User: Which surface of mycothiol acetyltransferase does this antibody Fv cover?

Target: MSGLLVRRAEPADFPTVARLTVAAYEADGQLKGETGYAPVLADVATRAETGEVLVAADEVTGEVVGAVTFVLPGTPYAELAGPGEAEFRMLAVDPAAQGRGAGAALVGACVARATELGCSAVVICVRSGLAPVARRLYARLGFVRAPEKDWTPLPGVELLGLRLDLTPPA

Starting antibody: VH: EVQLVESGGGLVQPGGSLRLSCEASEIKFSLYRMNWVRQAPGKGLEWVSIILIDGYTSYADSVKGRFTISRDNSKNTMYLQMNSLRAEDTAVYYCARREGYSNFAFWGQGTLVTVSS VL: QSVLTQPPSVSAAPGQKVTISCSGSSSKFRYRRISWYQQLPGTAPKLLIYDNKYRPSGIPDRFSGSKSGTSATLGITGLQTGDEADYYCGTHDKKVGAIVFGGGTKLTVL

The two are predicted to dock like this:
Amino acid sequence: MSGLLVRRAEPADFPTVARLTVAAYEADGQLKGETGYAPVLADVATRAETGEVLVAADEVTGEVVGAVTFVLPGTPYAELAGPGEAEFRMLAVDPAAQGRGAGAALVGACVARATELGCSAVVICVRSGLAPVARRLYARLGFVRAPEKDWTPLPGVELLGLRLDLTPPA
Amino acid sequence: EVQLVESGGGLVQPGGSLRLSCEASEIKFSLYRMNWVRQAPGKGLEWVSIILIDGYTSYADSVKGRFTISRDNSKNTMYLQMNSLRAEDTAVYYCARREGYSNFAFWGQGTLVTVSS
Amino acid sequence: QSVLTQPPSVSAAPGQKVTISCSGSSSKFRYRRISWYQQLPGTAPKLLIYDNKYRPSGIPDRFSGSKSGTSATLGITGLQTGDEADYYCGTHDKKVGAIVFGGGTKLTVL
Repeated sequence: MSGLLVRRAEPADFPTVARLTVAAYEADGQLKGETGYAPVLADVATRAETGEVLVAADEVTGEVVGAVTFVLPGTPYAELAGPGEAEFRMLAVDPAAQGRGAGAALVGACVARATELGCSAVVICVRSGLAPVARRLYARLGFVRAPEKDWTPLPGVELLGLRLDLTPPA
Repeated sequence: EVQLVESGGGLVQPGGSLRLSCEASEIKFSLYRMNWVRQAPGKGLEWVSIILIDGYTSYADSVKGRFTISRDNSKNTMYLQMNSLRAEDTAVYYCARREGYSNFAFWGQGTLVTVSS
Repeated sequence: QSVLTQPPSVSAAPGQKVTISCSGSSSKFRYRRISWYQQLPGTAPKLLIYDNKYRPSGIPDRFSGSKSGTSATLGITGLQTGDEADYYCGTHDKKVGAIVFGGGTKLTVL
């Protein structure tokens, strides 16, 4: 595997995270329509103030190739997580860096963080009809359908809820 | 401390216009979806409109085309412009903020709109 | 008929238990998250239960919520005269941002 390090984003990373997140969403066709969602994706500084932004970076060059936003219930970016759950959103891998396992590394870090905090589950959503690679990744990592977490944030944007139950310590 | 305060209600003739305001005390107002919910006298709750953080708006069918929701994040204020008012628009209008997707955790005290000749 | 149906009224004596039902006719109801609101006379609504079963901070545990199939239930134990209020269920709708409320249930404490 290509030596990737997952770490917390620093302010110097924010322009790169903004750029790659918008690019990844555009490449998946997730920004088609009239909404101003690209500016929401690009506002990494605000997300880092209210959640945890993680990056996947090349261990040799330091190049950031992926990002994800990890959030807890009661914070502005948490949409699905109930008490005792964690949530992540805005998983993005630079389209030019596909095949390096950055998505799996970032999701694994979110699961590890939720476990460290004693959470009972991680919840997420994926866009219906899009993101087949991400959906396969989540299934491989043990995420299962949580239909009660489904929602429609925008016209024509149907998001399917997924959950990974975490084993409490014995 | 989160406070939501509505203003701008009053008596108006059918066909008239009125603009409601909701001022929020929260510094991070721009990060939240904001809603209007109304309650006609002696009746139940009716969702009216939402404005999202990206500026998208949605309306109940009963008010679509007549009401316009907007926000000014620099003033921590949401507005409801109500045009072509009808007697059935008579209600207490609440501003409400969600926590997460599905619930209204915070409500203002409401402002009364009366549409009568 | 409304998407969410509640009985118009229920009553019980102080100290007793009461339940208030909320039924949906849409095939999507089983996937929806139900919230419950208390409205005391002359006041704004207050959130009691969200996501079917969770209580916000400050809501006593004698209020409970559950959901099964196309029906949701608010339970209130140890009834107090101060619980006399209107109770509404609500859920999100397929229309972006919309919330559908039940018609409300008046609780009388005798």

Advisor: It covers mostly loops, chiefly the target stretches Gly74 to Pro83 and Pro147 to Pro155, along with helical residues such as Val40, Thr46 and Glu49. The surface mixes prolines, aromatic rings and acidic side chains. All structures and binding outcomes here are computed, and none has been checked by experiment. Antibody residues are marked heavy or light and numbered sequentially along each chain.

User: What does changing heavy Gly100 to Arg do?

Advisor: This CDR-H3 glycine only grazes target Ala78 and Glu79. The change is predicted to be tolerated, without a gain, so the starting design remains the current lead. Arginine hydrogen-bonds to the backbone of target Glu79, Leu80 and Ala81, but sits near the positive Lys149. Elsewhere, heavy Tyr101 reaches target Thr152 while light Tyr50 loses target Pro83. The benefits and costs may cancel.

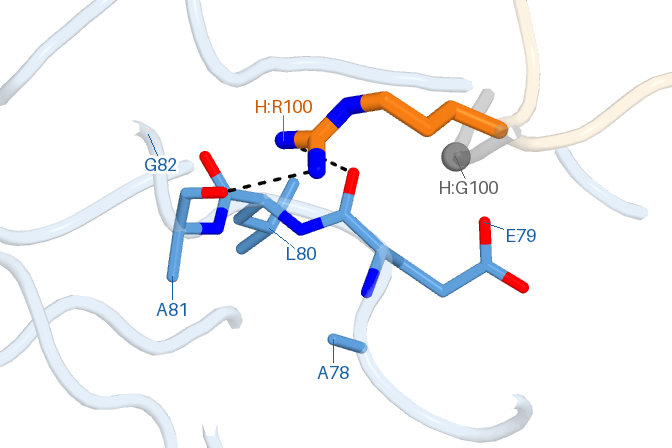
Heavy Gly100 to Arg beside target Ala78 through Gly82, with the old residue gray, the new one orange and target residues blue. In every panel, a dashed line is a polar contact in that particular model; the description keeps to bonds found in a majority of the models.

User: How about heavy Leu31 to Gly together with heavy Ile53 to Trp?

Advisor: The CDR-H1 leucine rests against target Thr46, Pro76 and Tyr77, and the CDR-H2 isoleucine against Val40. This mutant ranks far worse and is dropped. It cannot be placed reliably on the target, so its contacts are unknown. Glycine may leave a hollow and tryptophan may crowd its neighbours, but their effects cannot be separated.

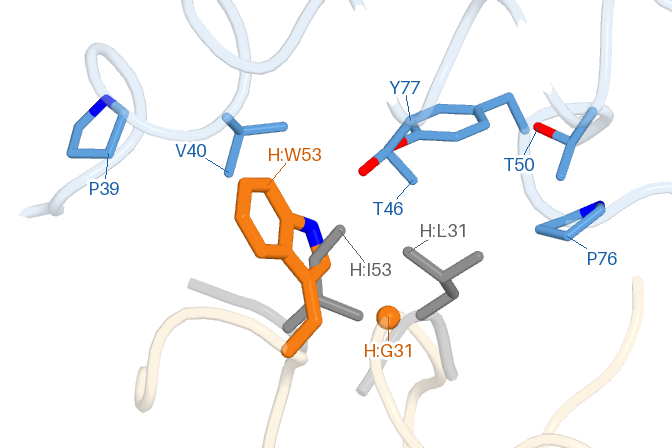
Heavy Leu31 to Gly and heavy Ile53 to Trp, overlaid on the earlier pose near target Val40, Thr46, Pro76 and Tyr77.

User: And heavy Asp54 to Trp?

Advisor: The aspartate, in CDR-H2, lightly brushes target Gly36, Tyr37, Val40 and Leu154. Tryptophan is predicted to weaken binding and is not kept. Its ring does lie against Tyr37, Val40 and Leu154, so the contacts do not explain the loss.

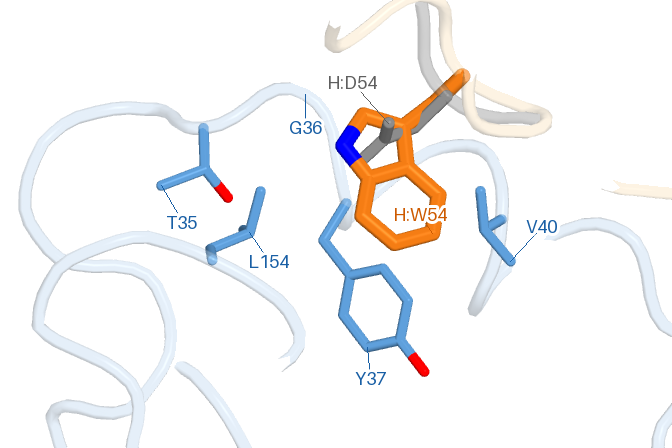
Heavy Asp54 to Trp among target Gly36, Tyr37, Val40 and Leu154.

User: What happens with light Arg33 to Lys?

Advisor: This CDR-L1 arginine leans on target Glu148 and hydrogen-bonds to its backbone. The result is a large predicted loss, and arginine stays. Lysine makes neither contact and puts its charge close to target Lys149. It probably trades a hydrogen bond for repulsion, which shows how differently two positive side chains can behave.

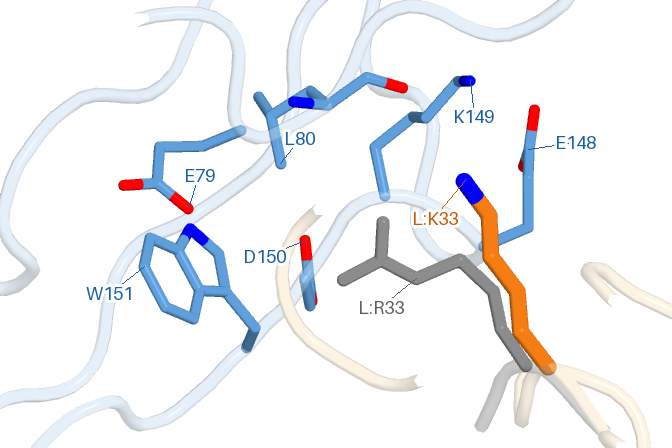
Light Arg33 to Lys near target Leu80, Glu148 and Lys149.

User: What about light Arg33 to Tyr?

Advisor: The same contacts with target Glu148 are at stake. Tyrosine is predicted to be severely damaging, so the current lead stands. No dependable binding arrangement emerges. A stiff, bulky ring may fit poorly where a flexible chain presents a polar tip to the target.

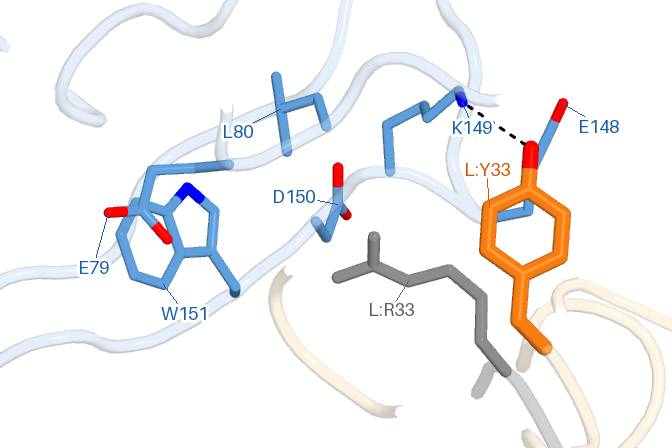
Light Arg33 to Tyr with target Glu79, Leu80, Glu148 and Lys149.

User: How does light Tyr50 to Met fare?

Advisor: Although it belongs to the framework, this tyrosine lies against target Pro83. The mutant is predicted to bind more weakly and is set aside. Methionine finds no lasting contact with the target. Aromatic faces pair well with proline rings, and a flexible chain probably cannot supply the same surface.

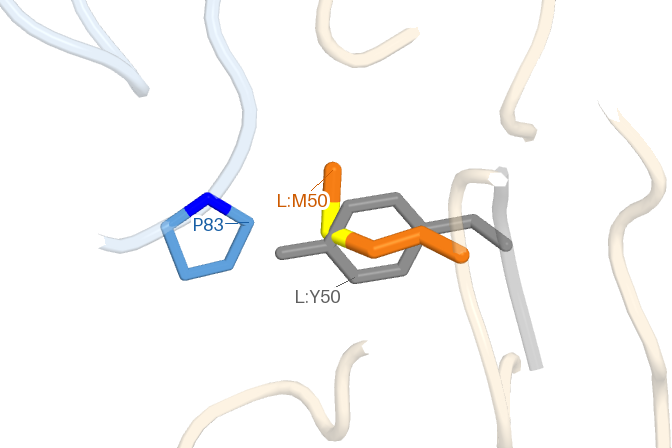
Light Tyr50 to Met beside target Pro83.

User: What comes of heavy Tyr32 to Asp?

Advisor: This CDR-H1 tyrosine sits against target Pro76. The mutant ranks far worse, leaving the current lead in place. Its position on the target is too uncertain to read contacts from. A plausible cause is that a small, charged group loses the ring's packing and brings negative charge toward an acidic surface.

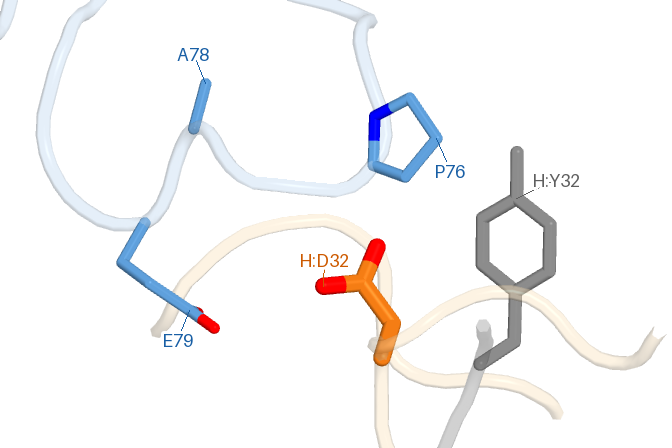
Heavy Tyr32 to Asp, superimposed on the earlier pose with target Pro76, Ala78 and Glu79.

User: And light Tyr31 to Met?

Advisor: Here a CDR-L1 tyrosine covers target Pro147. The change brings a predicted loss and is discarded. Methionine still touches Pro147, so the contacts alone give no explanation, though a flat ring may match the proline better.

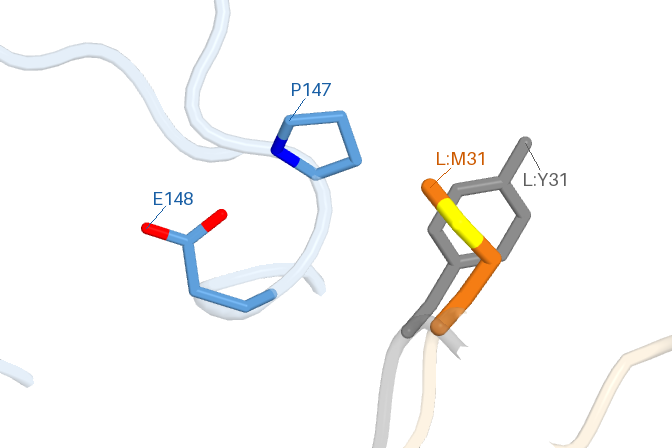
Light Tyr31 to Met next to target Pro147 and Glu148.

User: What does heavy Glu99 to Gln do?

Advisor: The glutamate, in CDR-H3, scarcely reaches target Gly74. Glutamine is predicted to strengthen binding, and this mutant becomes the current lead. The new side chain settles against Gly74. Heavy Arg98 also gains hydrogen bonds to the backbone of target Pro76 and Ala78, and heavy Leu52 meets target Leu154. Removing a negative charge while keeping the shape may let the loop sit closer to this acidic region.

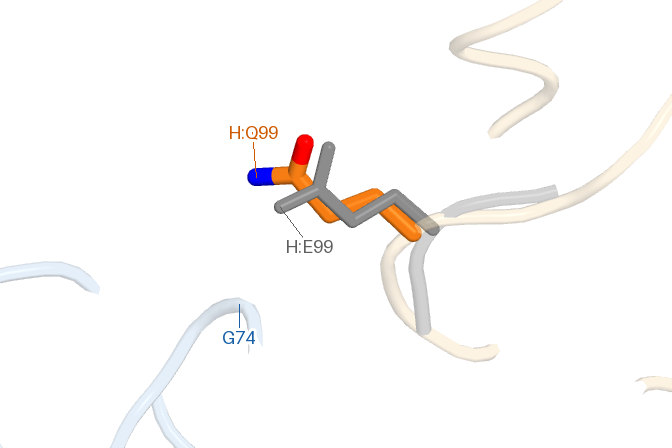
Heavy Glu99 to Gln beside target Gly74.

User: How about heavy Leu31 to Tyr with heavy Arg98 to Leu?

Advisor: The leucine nestles among target Thr46, Pro76 and Tyr77. The CDR-H3 arginine has its backbone hydrogen bonds and a salt bridge to target Glu79. Together the changes are predicted to weaken binding greatly, and neither is kept. The modelled placement is unreliable. Tyrosine may be too large for the leucine's niche, or leucine may suit the arginine's polar surroundings poorly, but neither change can be singled out.

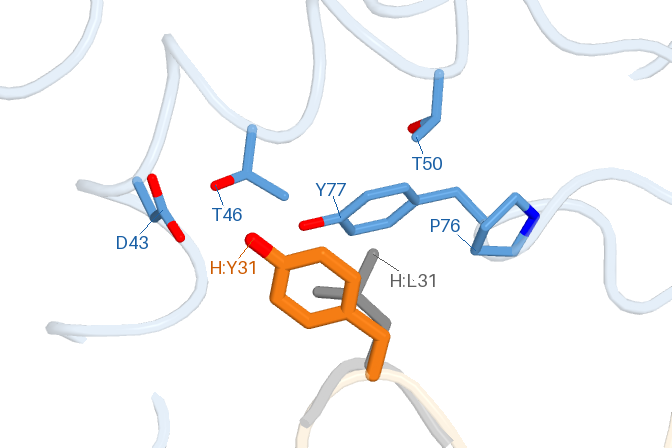
Heavy Leu31 to Tyr, overlaid on the earlier pose near target Thr46, Thr50, Pro76 and Tyr77.

User: What about light Tyr50 to Ser?

Advisor: The tyrosine still rests on target Pro83. Serine is predicted to be damaging, so tyrosine stays. Like methionine, it makes no stable target contact. Light Tyr31 and light Arg33 gain contacts with target Glu148, but heavy Arg98 loses its backbone hydrogen bonds and salt bridge. Both replacements at this position give up the packing on Pro83, making that the likeliest shared cause.

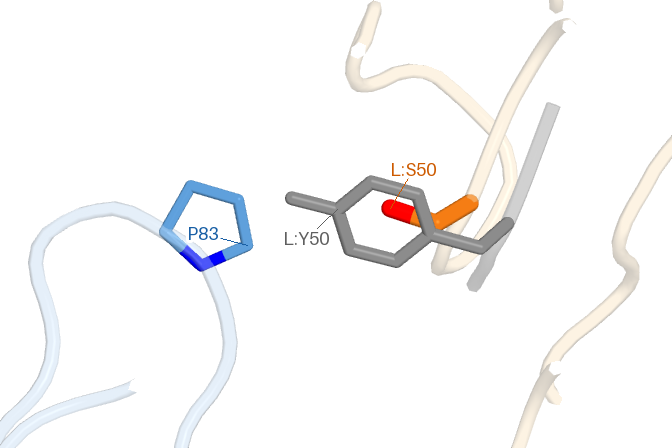
Light Tyr50 to Ser beside target Pro83.

User: What happens with heavy Tyr32 to Trp plus heavy Arg98 to Asn?

Advisor: The tyrosine contacts target Pro76, while the arginine engages Pro76, Ala78 and Glu79. This mutant is predicted to bind more tightly, and both changes enter the current lead. Tryptophan spans target Thr75 and Pro76, whereas asparagine has no persistent partner on the target. The broader ring may add useful packing, but neither change is seen alone, so the credit belongs to the pair. The arginine's contacts are evidently dispensable in this combination.

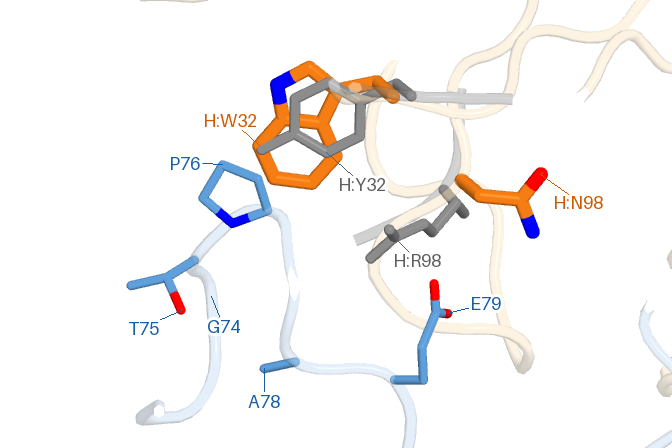
Heavy Tyr32 to Trp and heavy Arg98 to Asn with target Thr75, Pro76, Ala78 and Glu79.

User: And heavy Tyr56 to Ser?

Advisor: This CDR-H2 tyrosine lies across target Leu154 and Pro155. The change is predicted to be advantageous and joins the current lead. Serine keeps contact with Leu154, heavy Leu52 now reaches target Pro153, and light Arg33 no longer rests on target Glu148. A smaller side chain may let the antibody loop settle more snugly, so a ring beside a proline is not always the favored choice.

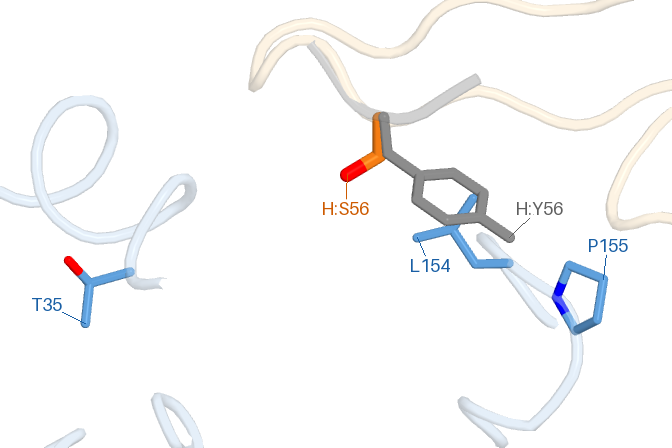
Heavy Tyr56 to Ser near target Thr35, Leu154 and Pro155.

User: How does light Arg33 to Gln fare?

Advisor: In the current lead, the arginine hydrogen-bonds to the backbone of target Leu80 and lies near the like-charged Lys149. The mutant ranks about the same, so arginine is retained. Glutamine rests against target Glu148, while heavy Tyr101 loses its packing on target Lys149 and its hydrogen bond to the Asp150 backbone. Relief from repulsion may offset those losses. Positive charge seems unnecessary here, although the lysine and tyrosine results come from a different background.

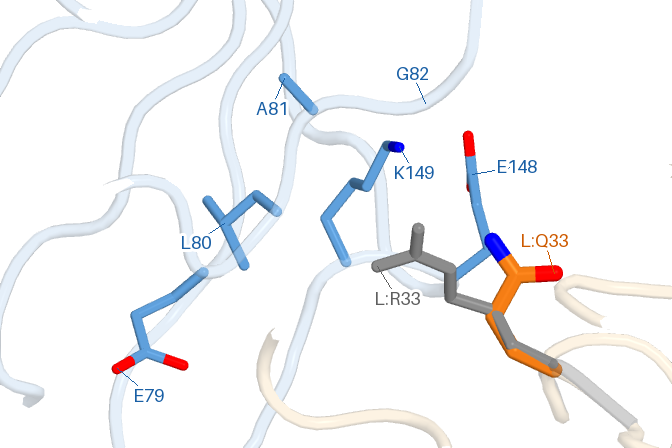
Light Arg33 to Gln with target Leu80, Glu148 and Lys149.

User: What does light Lys95 to Thr do?

Advisor: This CDR-L3 lysine makes only glancing contact with target Pro155. Predicted binding is essentially unchanged, and the change is not carried forward. Threonine skims Pro155 just as lightly, suggesting that neither side chain contributes much.

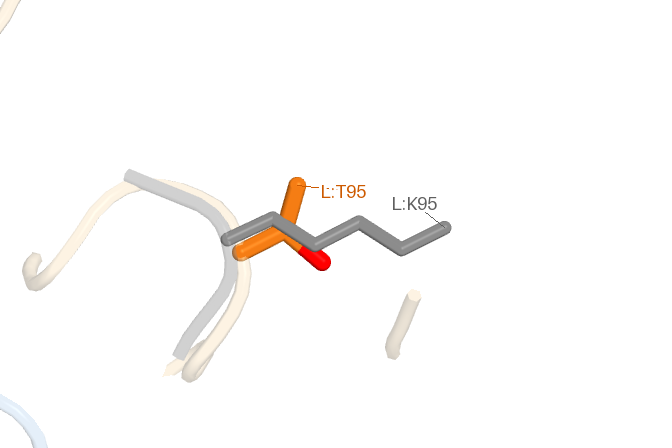
Light Lys95 to Thr, with no target residue near enough to be drawn.

User: Which design is best overall?

Advisor: It is the one carrying heavy Tyr32 to Trp, heavy Tyr56 to Ser, heavy Arg98 to Asn and heavy Glu99 to Gln. It ranks far better than the starting antibody, and its interface is predicted with confidence.

Final antibody: VH: EVQLVESGGGLVQPGGSLRLSCEASEIKFSLWRMNWVRQAPGKGLEWVSIILIDGSTSYADSVKGRFTISRDNSKNTMYLQMNSLRAEDTAVYYCARNQGYSNFAFWGQGTLVTVSS VL: QSVLTQPPSVSAAPGQKVTISCSGSSSKFRYRRISWYQQLPGTAPKLLIYDNKYRPSGIPDRFSGSKSGTSATLGITGLQTGDEADYYCGTHDKKVGAIVFGGGTKLTVL

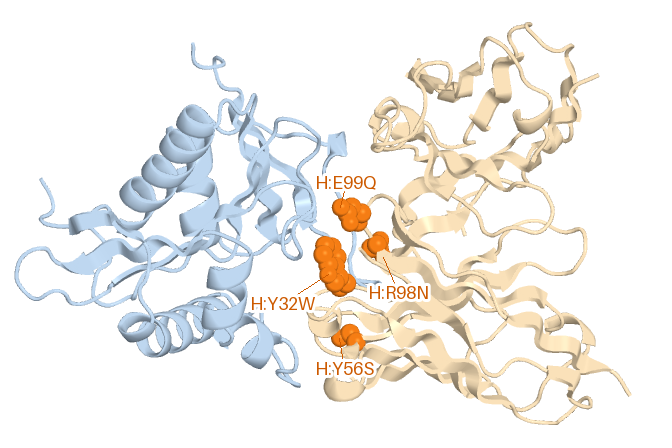
The whole final complex, with the target pale blue, the antibody pale orange and side chains that differ from the start as orange spheres.

User: What does this target want from a binder?

Advisor: The predictions favor aromatic rings against several of its prolines: heavy Trp32 on Pro76, light Tyr50 on Pro83 and light Tyr31 on Pro147. They also favor keeping the medium-sized hydrophobic side chains of heavy Leu31, against target Thr46, Pro76 and Tyr77, and heavy Ile53, against Val40, though that evidence comes only from paired changes.

Other modelled contacts are never varied, so their importance is an inference. Heavy Lys28 and heavy Arg33 form salt bridges to target Glu49 and Glu79 respectively. Heavy Tyr101 links the two main target stretches through packing and hydrogen bonds, and light His92 meets target Trp151 and Thr152.

The predictions prefer neutral glutamine at heavy position 99, small serine at heavy position 56, and asparagine at heavy position 98 when paired with heavy Trp32. Light position 33 appears to suit a flexible side chain with a flat, hydrogen-bonding tip, such as arginine or glutamine. They argue against lysine or tyrosine there, aspartate at heavy position 32, tryptophan at heavy position 54, and removing the rings of light Tyr31 or light Tyr50.